Researcher: The target is the protein component of Campylobacter ribonuclease P: MKINKFDSISDAKEFSRVYQNAKKWHCDLAIVYFLESDTSRFAAVASKKIGKAVVRNRVKRVFRAAFSTLSSELKNGIYIFIAKSGADKVPFDKICKNFKWALKRMDSIKQ

The starting binder is a nanobody, numbered sequentially along its chain: EVQLLESGGGLVQPGGSLRLSCAASGFTFDYYLISWVRQAPGKGPEWVSGILEIVDMTYYADSVKGRFTISRDNSKNTLYLQMNSLRAEDTAVYYCAKDSPRGPGSGLDYRGQGTLVTVSS

Predicted structure:
């Protein structure tokens, strides 16, 4: 699923490259990865500890929506957000604030 | 304190097998990419394989895919690399490595002393 200019990540090789090379930000609700690149891609991933598939899919949809609110401000690159246990219970506005904070700290915002 | 100790290296003929171990302590495995990285003489480090437990996934470099298997022993906080069908180009010092929770990527922030694998006739 595409979010503005950001295509999905479907290739295990691309996930692996991001995990080993990207800037990382660990916080209470998520682990955030950013790899600056000419190619722009996004993935929301749910921790195996969150629960059943219905709950994990809901959390991924919420994470995609939160990312979408910020996506026009972001540098080109590859972004992965892994939802941690408990992220399914966090209000949407708090998710957006946490994402914005992490992305600013990772130097992901356009000049 | 983060500690990583590699073992299991040795001399083996082409086509042979070895199993490397990494004893780890001082951190929670689940949140970090934990990797095997190798360095051949005169070359830079090469990422080989990794496990990211929080998403229950393993990853491999193309050069080792199908020949190497990364795994973990839940009861011993130990990471393994099963290496089959070894080739001369697999000769290297093998390191177990962990990323930091923040900052630039590399997968090399913390590593042990390494274990030497020599593949020779």
């Amino acid at each position: 699923m595409k979010i503005n200019k950001f295509d999905s990540i479907s290739d295990a090789k691309e996930f692996s490259r991001v995990y080993q090379n990207a800037k990382k930000w660990h916080c209470d609700l998520a682990i955030v990865y950013f790899l600056e690149s000419d190619t722009s891609r996004f993935a929301a991933v749910a921790s195996k500890k969150i629960g059943k598939a219905v709950v994990r899919n809901r959390v991924k949809r919420v994470f995609r929506a939160a990312f979408s609110t910020l996506s026009s401000e972001l540098k080109n690159g590859i972004y992965i957000f892994i939802a941690k246990s408990g992220a399914d219970k966090v209000p949407f506005d708090k998710i957006c604030k946490n994402f914005k904070w992490a992305l600013k700290r990772m130097d992901s915002i356009k000049q | 304190e983060v500690q990583l100790l590699e073992s299991g290296g040795g001399l083996v003929q082409p086509g042979g097998s070895l199993r490397l171990s990494c004893a780890a302590s001082g951190f929670t495995f689940d949140y970090y990419l934990i990797s095997w990285v190798r360095q051949a003489p005169g070359k830079g480090p090469e990422w080989v394989s990794g496990i990211l437990e929080i998403v229950d996934m393993t990853y491999y470099a193309d050069s080792v895919k199908g020949r190497f298997t990364i795994s973990r022993d839940n009861s011993k906080n130990t990471l393994y690399l099963q290496m089959n069908s070894l080739r001369a180009e697999d000769t290297a010092v093998y390191y177990c490595a962990k990323d930091s929770p923040r900052g630039p990527g590399s997968g090399l922030d913390y590593r042990g002393q390494g274990t030497l694998v020599t593949v020779s006739s």

Where do they meet?

Modeller: On a lysine-rich surface of helices and strands. The binder's CDR2 covers target Tyr19 and Ile82, CDR1 reaches target His26 and Lys84, and CDR3 follows the target backbone from Ala22 to His26. All structures and outcomes here come from computation rather than measurement.

Researcher: Is predicted binding lost with G103Q/G105M?

Modeller: Yes, it declines. Binder Gly103 and Gly105 originally make backbone hydrogen bonds to target Lys24 and Ala22. Side chains may crowd this close approach, but the candidate has no reliable pose to confirm that.

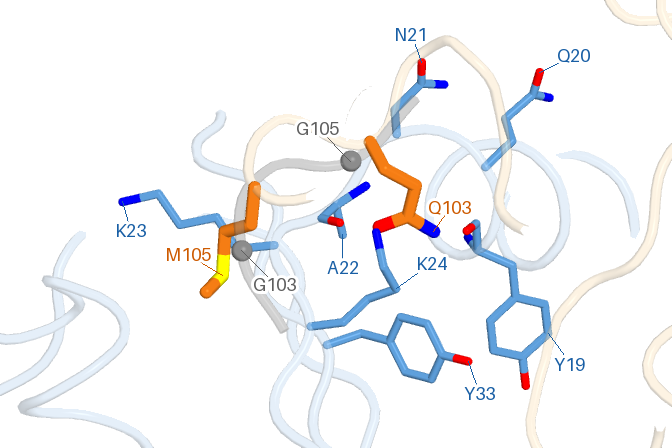
G103Q/G105M overlaid on the parent pose near target Ala22 and Lys24, with old side chains gray, new ones orange and target residues blue. In every panel, a dashed line is a polar contact in that particular model; some don't hold up in repeat predictions, and the text doesn't count them.

Researcher: Claim: E53M/S100E binds better than the parent sequence. Agree or disagree?

Modeller: Disagree; predicted binding is far worse. Methionine cannot keep binder Glu53's salt bridge to target Lys48, while binder Ser100 only grazes target Lys24. With the new placement uncertain, either replacement could be responsible.

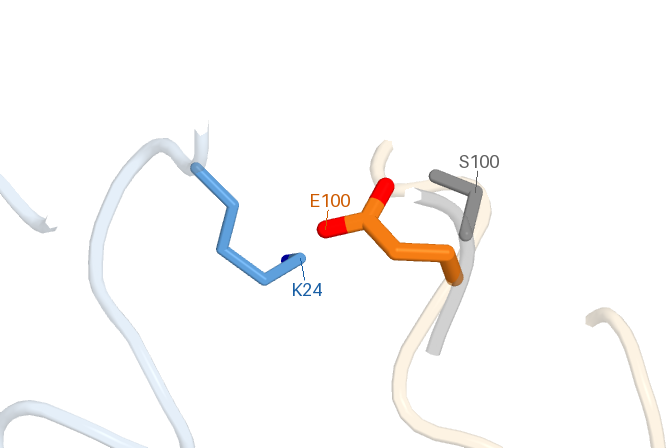
S100E overlaid on the parent pose beside target Lys24.

Researcher: Gain, loss or no change from Y32V/S100N?

Modeller: A predicted loss. Binder Tyr32 rests against target His26, and valine may be too short to match the ring's contact. The candidate's own contacts are unresolved.

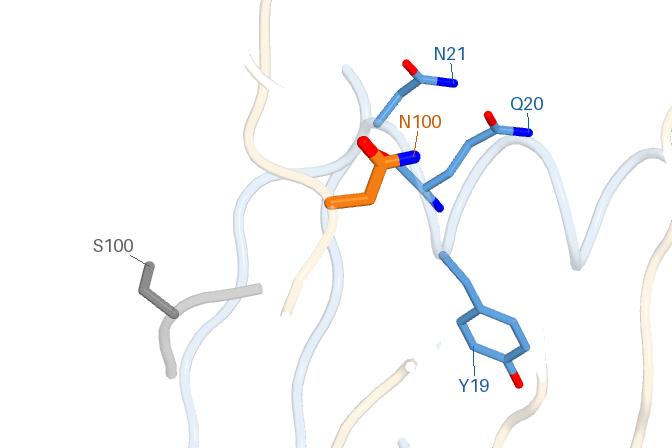
S100N overlaid on the parent pose near target Tyr19, Gln20 and Asn21.

Researcher: Is binding lost with D99Q/R102M?

Modeller: Yes, it is expected to decline. Binder Asp99 forms a salt bridge with target Lys24, while binder Arg102 lies against target Trp25 and hydrogen-bonds to the target's His26 backbone. Both charges disappear, but without a dependable pose the cause stays open.

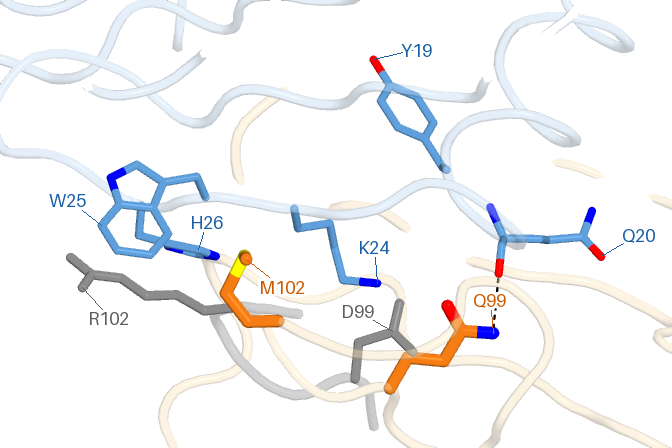
D99Q/R102M near target Lys24, Trp25 and His26.

Researcher: Claim: L52V/G103R improves on the parent sequence. Agree?

Modeller: Disagree; modelled binding is much worse, with no settled pose. Shortening binder Leu52 may loosen its contact with target Tyr19, and replacing binder Gly103 again may disturb the backbone pairing.

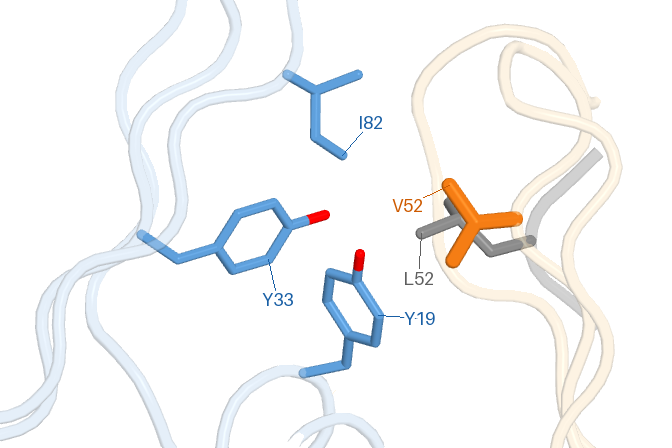
L52V beside target Tyr19, Tyr33 and Ile82.

Researcher: Gain, loss or no change from Y31Q/S106G?

Modeller: A large predicted loss. Binder Tyr31 leans on target Lys84, whereas binder Ser106 just brushes target Gln20 and Lys24. Losing the ring or loosening CDR3 could matter, though the new geometry is uncertain.

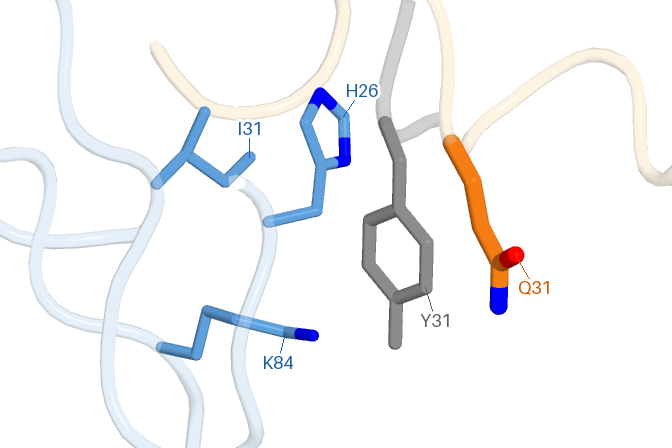
Y31Q overlaid on the parent pose near target His26, Ile31 and Lys84.

Researcher: Is binding lost with Y31D/D56G?

Modeller: Yes, computed binding declines. The same ring goes, along with the binder Asp56 side chain that contacts target Lys48. Reduced packing is plausible, but no trustworthy pose shows it.

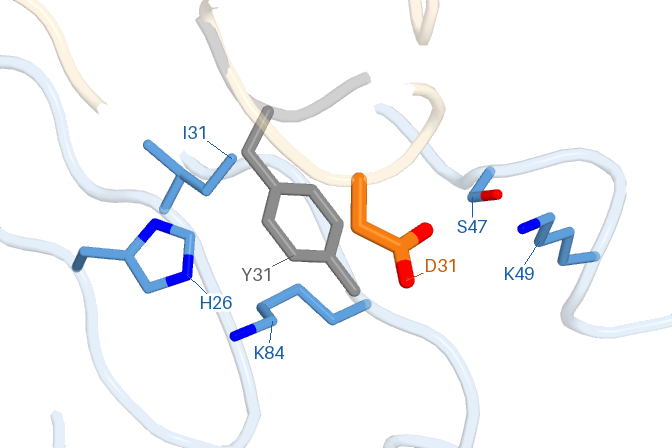
Y31D near target Ile31, Lys49 and Lys84.

Researcher: Claim: L33F/D99R binds better than the parent sequence. Agree or disagree?

Modeller: Agree, it is predicted to bind better, and it becomes the parent sequence. Binder Phe33 keeps leucine's contacts with target Tyr19 and Gln20. Binder Arg99 trades the salt bridge to target Lys24 for hydrogen bonds to the target backbone at Gln20 and Ala22, plausibly because arginine can reach those carbonyls. Meanwhile, binder Pro101 and Arg102 lose their hydrogen bonds to target His26, and Arg102 leaves target Trp25. Neither replacement can be credited alone.

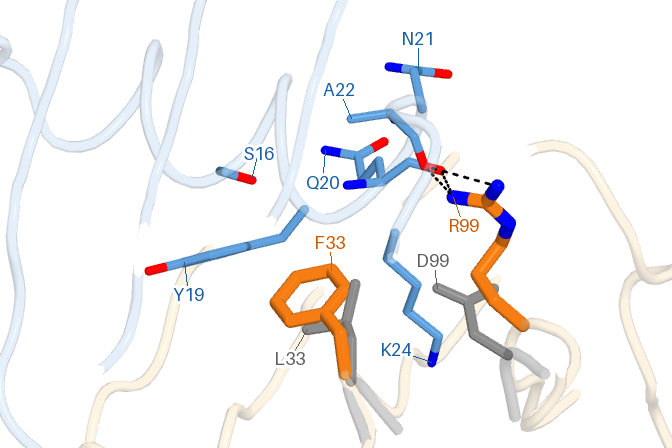
L33F/D99R near target Tyr19, Gln20, Ala22 and Lys24.

Researcher: Gain, loss or no change from L52V/E53D?

Modeller: A large computed loss, with no credible placement. Both side chains keep their character but shorten, so they may struggle to reach their former partners, target Tyr19 and Lys48.

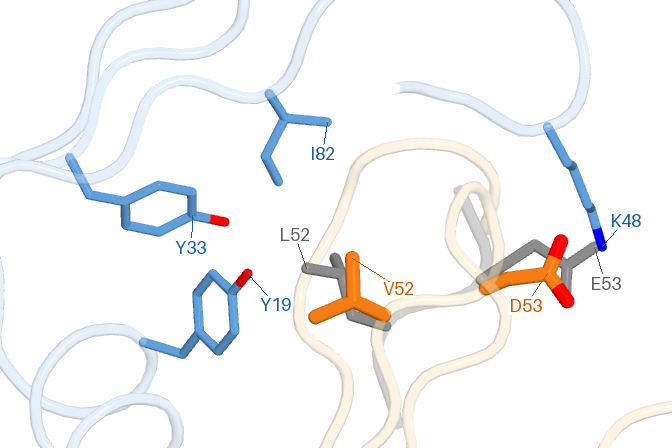
L52V/E53D near target Tyr19 and Lys48.

Researcher: Is binding lost with F33Y/G105A?

Modeller: Yes, predicted binding falls. Binder Tyr33 hydrogen-bonds to target Ser16 and keeps target Tyr19, but leaves target Gln20. Binder Ala105 makes only glancing contacts. Binder Trp47 also shifts from target Gln20 toward Ala12, Lys13 and Ser16, while binder Asp30 and Tyr31 lose target Lys49 and Lys84. The added hydroxyl may pull the interface out of register.

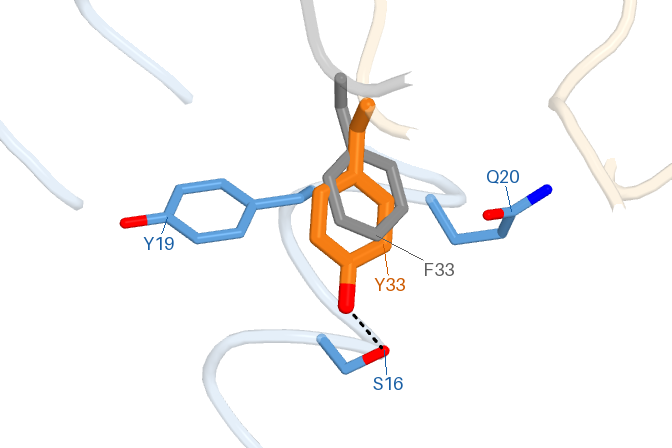
F33Y beside target Ser16, Tyr19 and Gln20.

Researcher: Claim: Y31H/R99L beats the parent sequence. Agree?

Modeller: Disagree; expected binding is far worse, and the pose is unclear. Leucine cannot supply binder Arg99's side-chain hydrogen bonds, and histidine may cover target Ile31 and Lys84 less well than binder Tyr31 does.

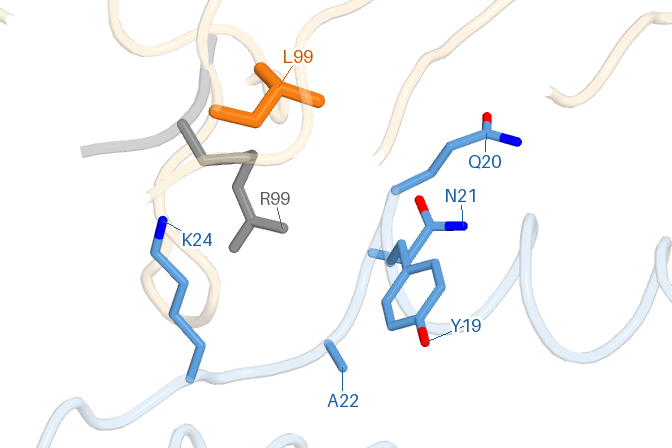
R99L overlaid on the parent pose near target Gln20 and Ala22.

Researcher: Gain, loss or no change from L52F/G105A?

Modeller: A predicted gain, and both replacements carry forward. Where binder Leu52 meets only target Tyr19, Phe52 also reaches target Tyr33 and Ile82, suggesting a better-filled hydrophobic patch. Binder Trp47 adds contact with target Ser16. Binder position 105 goes from skimming target Lys23 to no stable contact, though an indirect contribution remains possible.

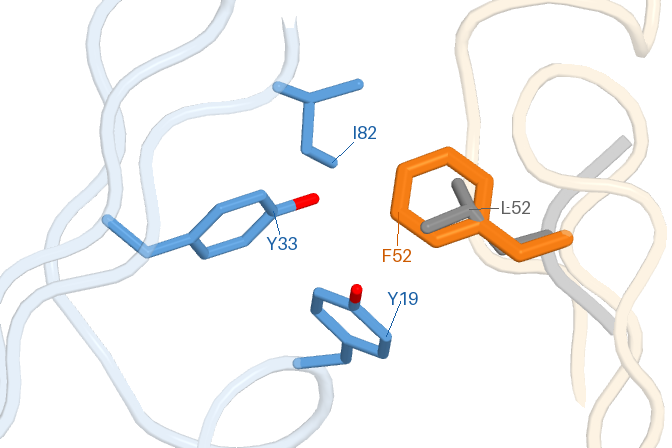
L52F beside target Tyr19, Tyr33 and Ile82.

Researcher: Is binding lost with F33Y/P104Y?

Modeller: Yes, modelled binding drops sharply, leaving no reliable pose. Binder Pro104 sits against target Trp25 and Met106, and its rigid ring may shape CDR3. Tyrosine at binder position 33 may also again disturb the fit around target Gln20.

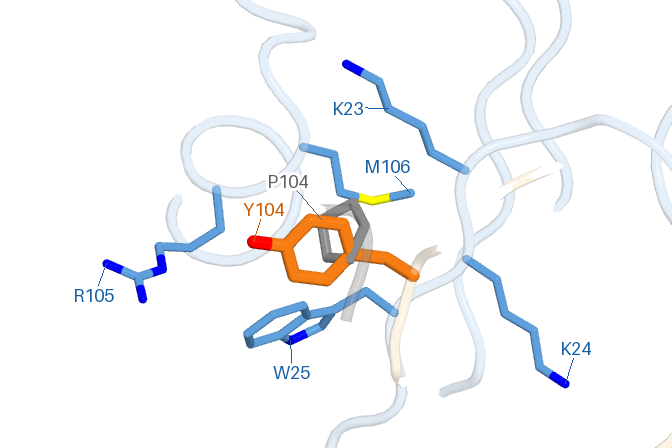
P104Y near target Trp25 and Met106.

Researcher: Claim: F33M/R102N binds better than the parent sequence. Agree or disagree?

Modeller: Agree, predicted binding improves, making this the parent sequence. Binder Met33 retains contact with target Tyr19 and Gln20. Binder Arg102 hardly reaches target Lys24, whereas Asn102 lies against target Trp25 and hydrogen-bonds to the target's His26 backbone, so a compact amide may suit this strand. Binder Ile54 and Arg99 gain packing against target Ile82 and Lys24. Target Lys48 loses its salt bridge with binder Glu53 and its backbone bond with binder Ile54, so those appear dispensable. Either replacement could drive the gain.

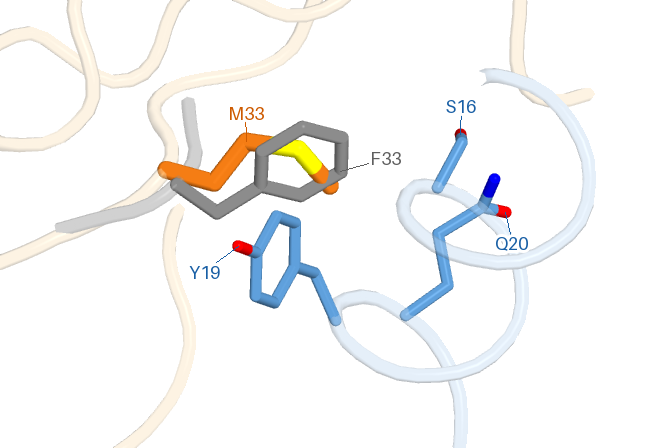
F33M beside target Ser16, Tyr19 and Gln20.

Researcher: Gain, loss or no change from Y31F/V55L?

Modeller: A large predicted loss, without a clear pose. Binder Val55 fits against target Val45 and Ile82, where leucine may be too bulky. Binder Tyr31's packing against target Ile31 and Lys84 does not explain why its hydroxyl would matter.

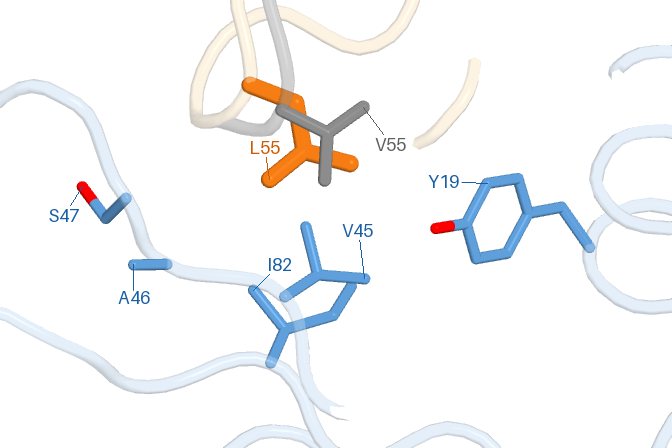
V55L overlaid on the binder at position 55, near target Val45 and Ile82.

Researcher: Is binding lost with D30N/P101Q?

Modeller: No, it is predicted to stay about equal, and the parent sequence is kept. Binder Asn30 gives up aspartate's salt bridge to target Lys49. Binder Gln101 preserves proline's contacts with target His26 and adds a backbone hydrogen bond to target Lys24. The effects may cancel.

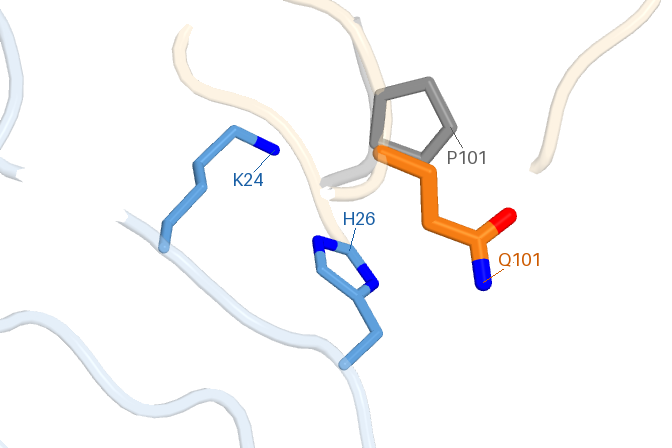
P101Q beside target Lys24 and His26.

Researcher: Which design is best overall?

Modeller: The one carrying L33M/L52F/D99R/R102N/G105A. It is predicted to bind far better than the start, with moderate confidence in its interface: EVQLLESGGGLVQPGGSLRLSCAASGFTFDYYMISWVRQAPGKGPEWVSGIFEIVDMTYYADSVKGRFTISRDNSKNTLYLQMNSLRAEDTAVYYCAKRSPNGPASGLDYRGQGTLVTVSS

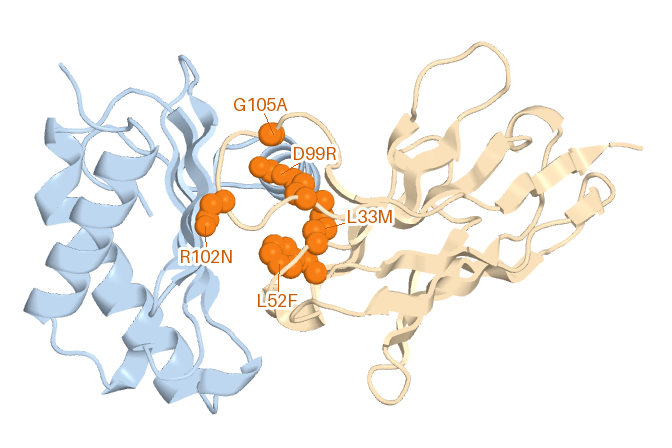
The final complex, with the target pale blue, the binder pale orange and side chains that differ from the start as orange spheres.

Researcher: What does this target want from a binder?

Modeller: The predictions favor hydrophobic cover around target Tyr19 and Ile82: aromatic Phe52 and Tyr59 on the binder, with aliphatic Met33, Ile54 and Val55. They also favor hydrogen bonds to the target backbone from binder Arg99, Asn102 and Gly103. At the rim, binder Tyr31 and Tyr32 provide packing, while binder Asp30, Asp56 and Asp62 pair with target lysines.

In the binder, they argue against valine at 52, tyrosine at 33, leucine at 55, bulky side chains at 103, and replacing Tyr31, Glu53 or Pro104. Because the replacements come in pairs, each of those cautions is an inference.